Designing a minibinder for dynein light chain

The target was dynein light chain from Hymenolepis diminuta.

Target sequence: MFRYSRSQQQEQTFSPEERLEVLSTKMSRNMEQDALDVASRALQRSREPREIAQYIKKEFDEKYEPNWHCIVGNHFGSYVTHIENNFIYFSQGRTAILLFKTS

Starting binder sequence: QIEELARKAAGLSEEELKNYDVNYGFTVDDNDNTLYALELVDKEKGTSTLYIATSEAKIKQVLKQ

Predicted starting complex, target first:
């Protein structure tokens, strides 16, 4: 499939790597949107997995109470295991992000 | 090297490790220390375990299927 859109300003300013894709989640819709927004800001600020994870964790701990954990890697967690409480597993290009709450 | 870290964190022999696929990522603790997220996926059962560990294989948390 080799479709080309010549008239879309959106395609000229966005690459596939900039879109966040939710792969699996157990979160409210509002919390999911917050996760995507926070992740977008983190990815604009840094390309270092540790720094991305740090930013997202701190934002969620502050807004939604501790204890959140954020894992950033390349091609990990393709078999998302059972996480009992609020989580989201999403990606931008090859960067995979898992954000979840314990307790 | 990551596979060896995962093997140590999971307490597996080198032979037992062959039964798993290993994936990894980075995370931080509440004090901004870098930790490794080590995912071992059982090739036969398809189940996985996620270890949060230091670079010395000291386990901070374990998440199972």

All structures and binding outcomes described here were predicted by computation, and none was measured in an experiment.

1. The first substitution in the binder, F26->I, was predicted to improve binding. On the binder's first strand, F26 had rested against target P49 and shared a backbone hydrogen bond with target V72. Isoleucine kept both and also reached target R50, while binder T34 lost its packing there. The branched side chain probably fitted this spot better than the ring, and the design became the current lead.

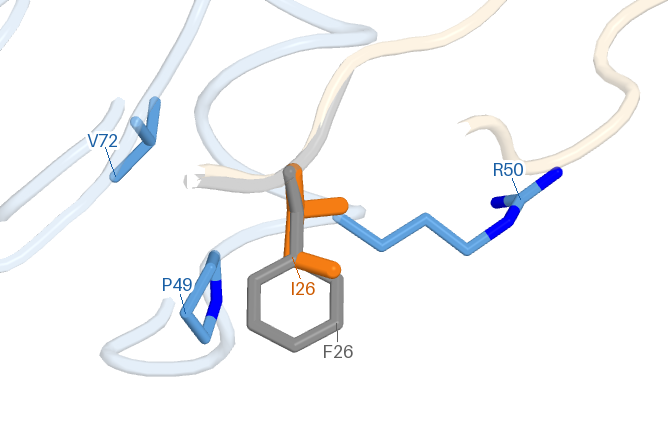
F26->I, with the old side chain in gray, the new one in orange, and target residues P49, R50 and V72 in blue. Throughout, dashed lines are the polar contacts of just the one model drawn; some don't hold up in repeat predictions, and the text doesn't count them.

2. Q61->L also improved predicted binding and was carried forward. Old and new side chains alike only grazed target H69 from the fourth strand, while elsewhere binder D32 gained packing against target Q54. The local contacts did not explain the gain.

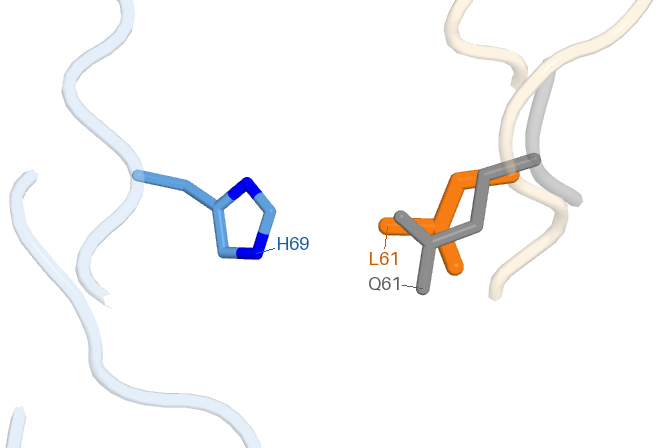
Q61->L beside target H69.

3. A37->P was predicted to impair binding severely. Proline lay against target I71 as alanine had, though binder D32 lost its packing against target Q54. Because proline lacks a backbone amide hydrogen and restricts the chain, it may have strained the second strand.

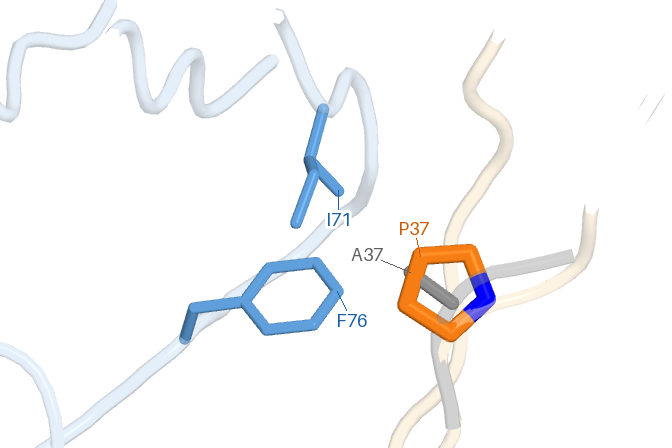
A37->P with target I71 and F76.

4. With D30->Y, predicted binding was greatly impaired. This loop aspartate had formed a salt bridge with target K57, close to the like charge of target D61. The tyrosine design could not be placed reliably on the target, so the lost bridge and the added bulk were only possible causes.

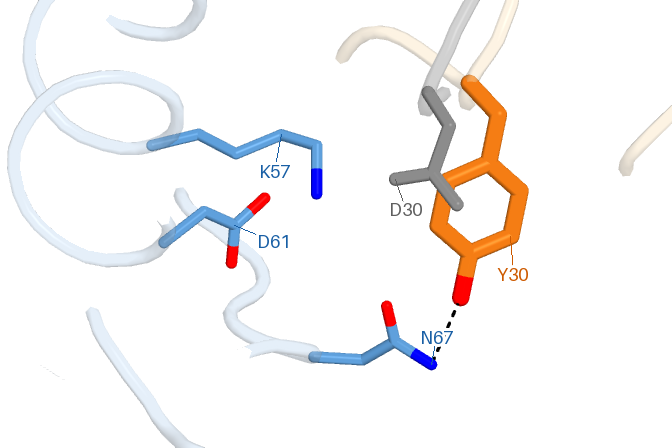
D30->Y near target K57, D61 and N67.

5. D21->E left predicted binding essentially unchanged and was not kept. Neither acidic side chain made a lasting contact with the target from this part of the first strand.

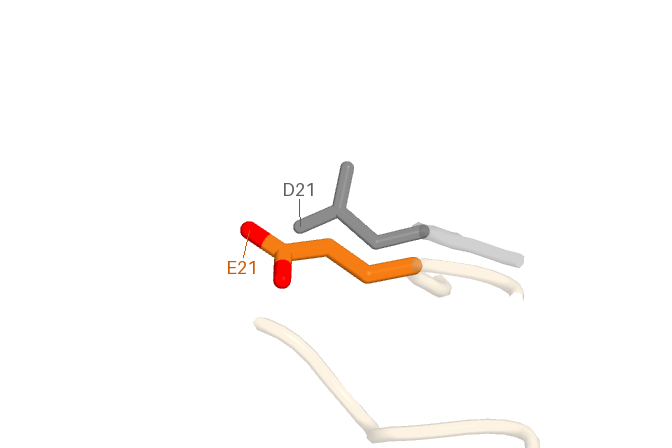
D21->E, with no target residue near enough to show.

6. Together, T27->Y + L50->F + L61->T were predicted to impair binding sharply. Binder T27 had hydrogen-bonded to the backbone of target C70 and leaned on target I71, and tyrosine kept only the latter contact. On the third strand, F50 met target Y79 as leucine had, while T61 lost touch with target H69. Among other shifts, binder L63 came away from target F100. The missing hydrogen bond was a plausible cause, but no substitution was tested alone.

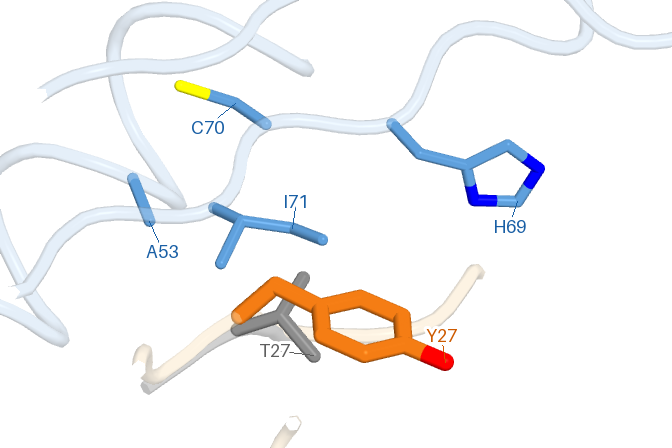
T27->Y among target A53, H69, C70 and I71.

7. The design T27->D + A37->I + K64->E also heavily impaired predicted binding. In the current lead, binder T27 and A37 both lay against target I71, and binder K64 skimmed target Y79. No dependable complex emerged for the new design. A charge or extra bulk beside the nonpolar I71 might have been responsible.

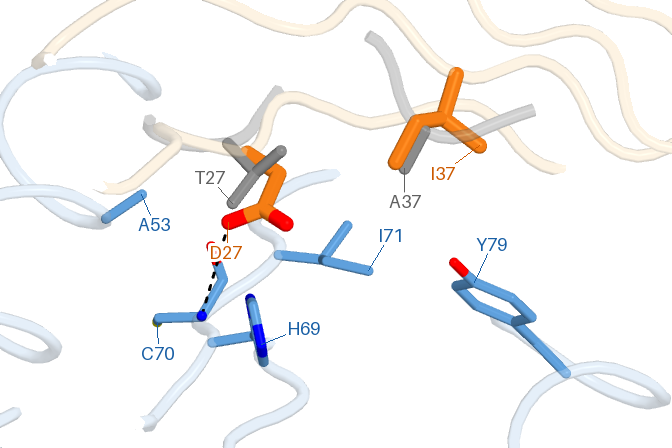
T27->D + A37->I with target A53, H69, C70, I71 and Y79.

8. A large loss of predicted binding followed I26->S + L63->Q + K64->D. Binder I26 had covered target P49 and R50, binder L63 had sat against target Y79 and F100, and binder K64 had been peripheral. The new arrangement was uncertain, but making two hydrophobic side chains polar could have weakened both patches.

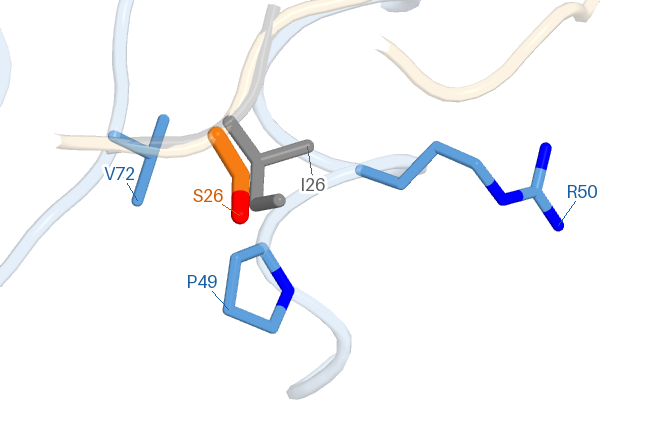
I26->S beside target P49, R50 and V72.

9. N33->D made little difference to predicted binding, and the current lead stayed. Both residues only brushed target R50 from the second strand, so adding a negative charge near that arginine produced no salt bridge.

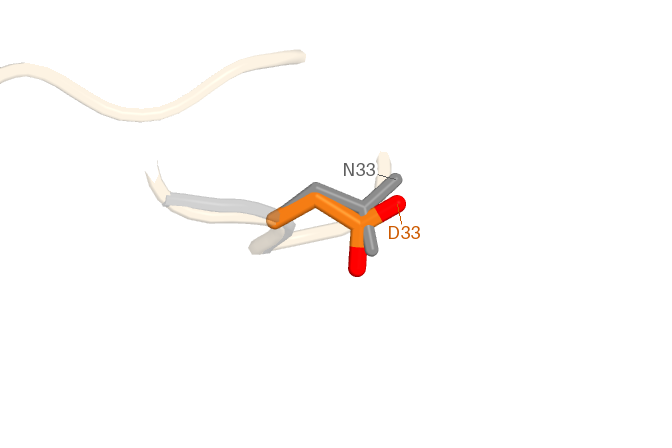
N33->D, with no target residue close enough to be drawn.

10. V41->N was likewise predicted to be neutral and was set aside. Valine, on the second strand, had rested against target S78, whereas asparagine made only slight contact with target Y79. Binder L61 gained target F100, but binder E39 and L63 lost interactions with target Y79, and these changes may have offset one another.

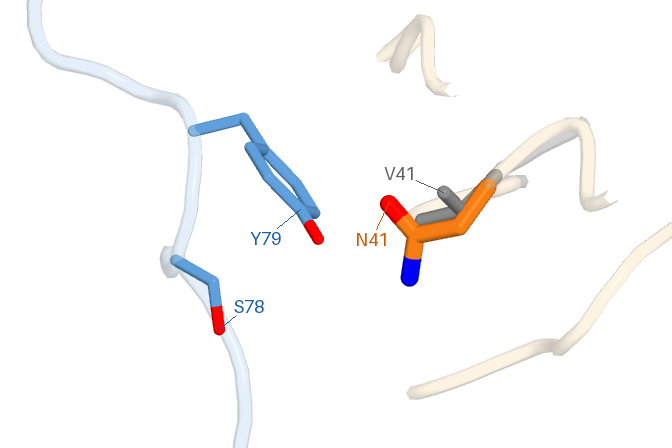
V41->N next to target S78 and Y79.

11. Predicted binding held steady with I26->V, so isoleucine remained. Valine preserved the contacts with target P49 and R50 and the backbone hydrogen bond to target V72. A smaller side chain with the same branching near the backbone apparently sufficed.

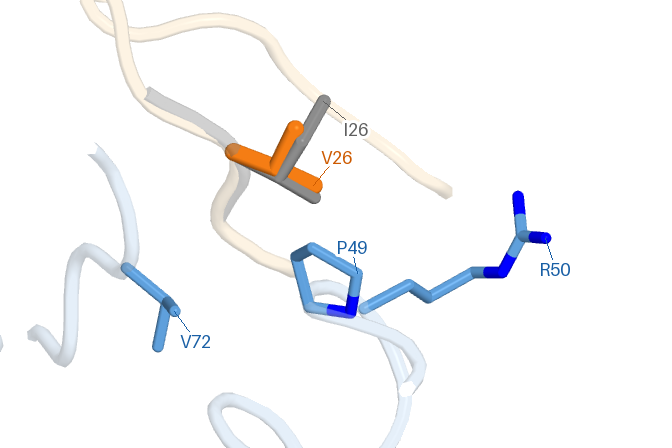
I26->V with target P49, R50 and V72.

12. The charge reversal E39->R had no clear effect on predicted binding and was not adopted. From the second strand, glutamate had touched target F76 and Y79 and hydrogen-bonded to the latter's backbone. Arginine kept only the packing against Y79. Elsewhere, binder L50 and L63 left that tyrosine, while binder L61 and L63 gained target F100 and I83, respectively. The sign of the charge seemed to matter little here.

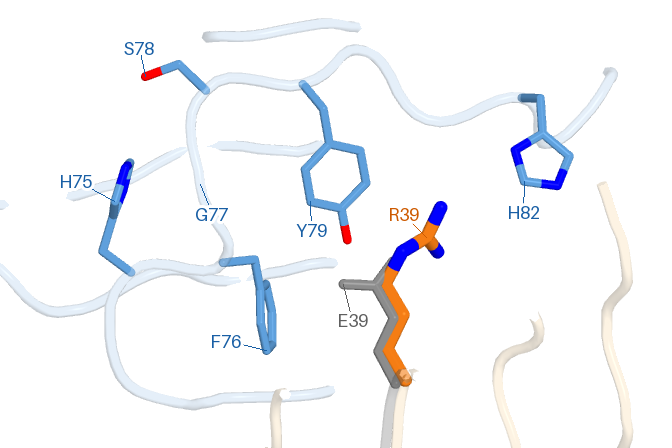
E39->R among target H75, F76, G77, S78, Y79 and H82.

13. D21->E + Y24->N + D30->N was predicted to improve binding, and all three substitutions entered the current lead. Binder N30 replaced the salt bridge to target K57 with a hydrogen bond and no longer held a negative charge near target D61. Binder E21 made no stable contact, binder N24 touched target G73 and F76 only lightly, much as tyrosine had, and binder L61 gained target F100. Relief of charge repulsion was a reasonable explanation. However, although D21->E had been neutral alone, the effects of the other two were never separated.

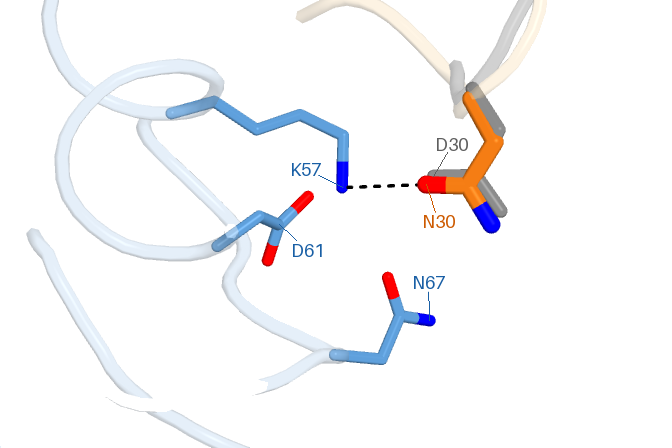
D30->N near target K57, D61 and N67.

14. G25->L + N30->L + Q65->N strongly impaired predicted binding. Binder G25 had lain close to target I71, V72, G73 and F76, binder N30 had bonded to target K57, and the binder's terminal Q65 had rested on target H82. The design found no trustworthy position on the target. Leucine may have crowded position 25, and its side chain could not supply the hydrogen bond at position 30.

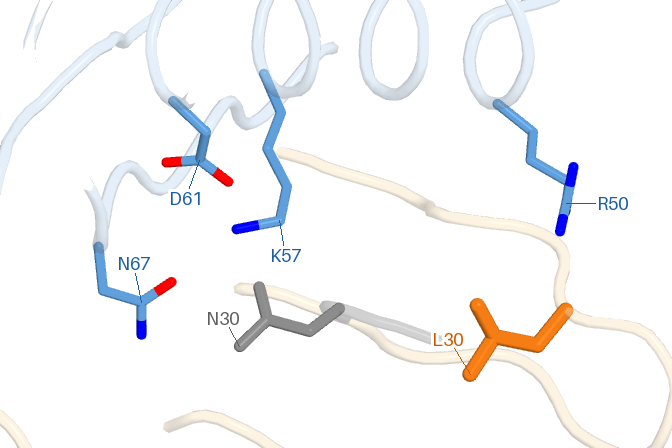
N30->L, laid onto the earlier design's pose, with target R50, K57, D61 and N67.

15. The reversion I26->F was predicted to impair binding. Phenylalanine retained target P49 and the backbone bond to target V72 but lost target R50. New contacts from binder N23, T34 and E39 apparently did not compensate. This agreed with the first design, now in a different background.

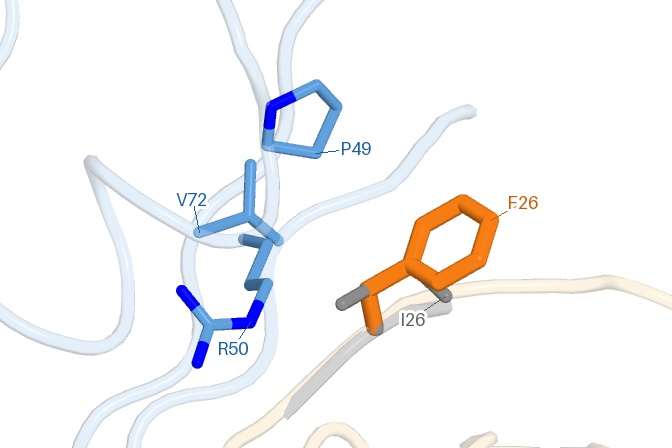
I26->F beside target P49, R50 and V72.

16. For V28->L + E39->K + L63->I, the prediction was impaired binding. On the first strand, L28 added target A53 to valine's contacts with target R50 and Q54. Binder K39, like the glutamate before it, made only glancing contacts, and binder I63 kept target F100 but lost target I83. Since a positive charge at position 39 had been tolerated earlier, the altered shapes at 28 or 63 were the likelier causes.

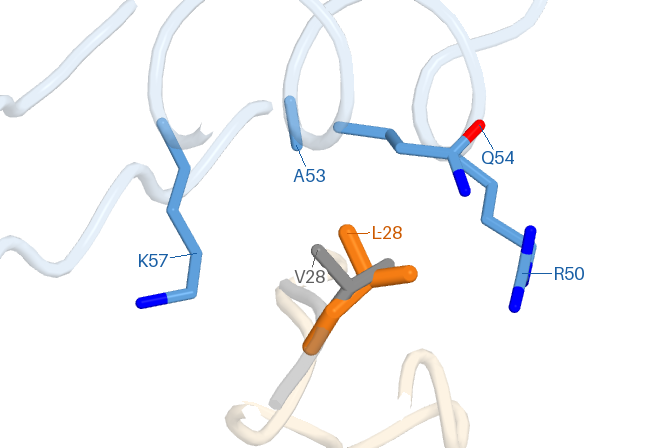
V28->L among target R50, A53, Q54 and K57.

17. N23->M + I26->M + A37->M impaired predicted binding by a wide margin. On the first strand, M23 settled against target H75 and F76, which asparagine had merely approached, and binder M37 reached target F76 as well as I71. Binder M26 kept target P49 and the backbone bond but, like phenylalanine, missed target R50. That loss, or the cost of ordering long, flexible side chains, may have outweighed the added contacts.

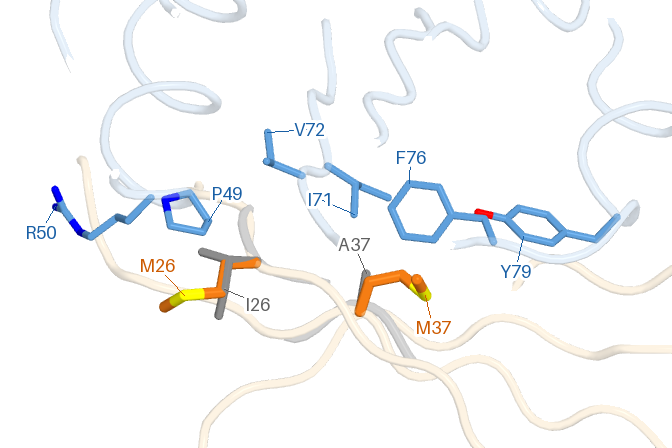
I26->M + A37->M with target P49, R50, I71, V72, F76 and Y79.

18. S13->T was predicted to leave binding about the same and was not retained. Neither serine nor threonine engaged the target consistently from this binder loop.

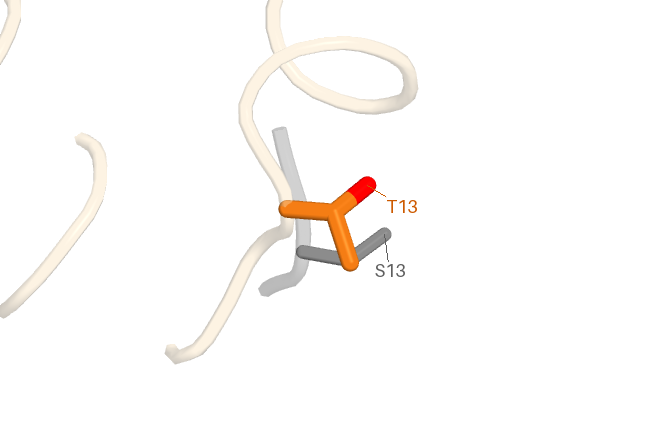
S13->T, with no target residue near enough to appear.

19. V28->S + D29->E + Q65->L was predicted to impair binding drastically. Binder V28 had nestled against target R50 and Q54, its neighbour D29 had grazed target K57, and binder Q65 had met target H82. The new complex was too uncertain to interpret. Losing valine's nonpolar surface might have mattered, but so might either of the other substitutions.

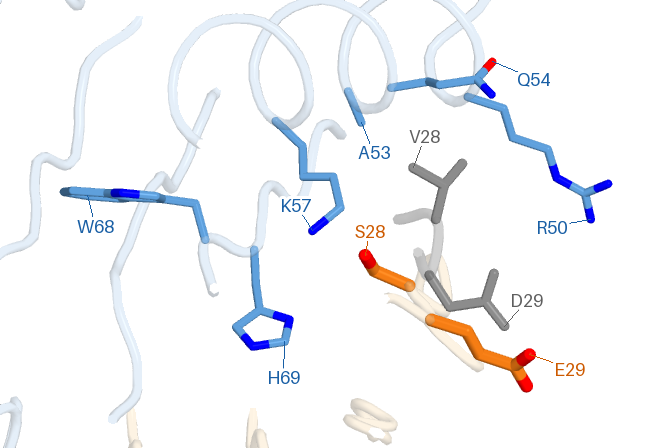
V28->S + D29->E with target R50, A53, Q54, K57, W68 and H69.

The best overall was design 13, which carried D21->E + Y24->N + F26->I + D30->N + Q61->L. It was predicted to bind far better than the starting binder, and its interface was modelled with confidence.

Final binder sequence: QIEELARKAAGLSEEELKNYEVNNGITVDNNDNTLYALELVDKEKGTSTLYIATSEAKIKLVLKQ

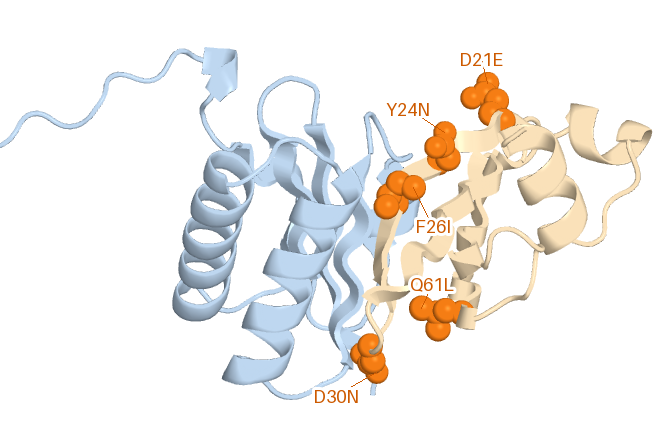
The whole final complex, with the target in pale blue, the binder in pale orange and the side chains that differ from the start as orange spheres.

For this target, the predictions favored a binder strand running alongside target C70 to V72. Binder position 26 made the backbone hydrogen bond and did best with isoleucine or valine, which reached both target P49 and R50. Binder T27 offered a hydrogen bond to target C70 and joined the small binder A37 against target I71, while binder V28 fitted against target R50 and Q54. In the following loop, the favored design had a neutral, polar N30 that could engage target K57 without repelling target D61, although that substitution was never isolated. Binder D32 and T34 added polar contacts along the target helix bearing R50, Q54 and K58.

On the other side of the interface, the favored design used mostly nonpolar side chains. Binder L61, preferred over glutamine, lay against target H69 and F100, and binder L63 against target I83 and F100. Binder V41, S48 and L50 covered target Y79 and V80, and binder Q65 met target H82. The single substitutions tried at binder positions 13, 21, 33, 39 and 41 made little predicted difference.

The predictions argued directly against phenylalanine at binder position 26, tyrosine at 30 and proline at 37. Less certainly, because the substitutions came in groups, they disfavored replacing T27, enlarging G25 or A37, and making positions 26, 28 or 63 polar. Around the strand pairing they favored compact, well-fitted side chains over larger ones that simply touched more of the target.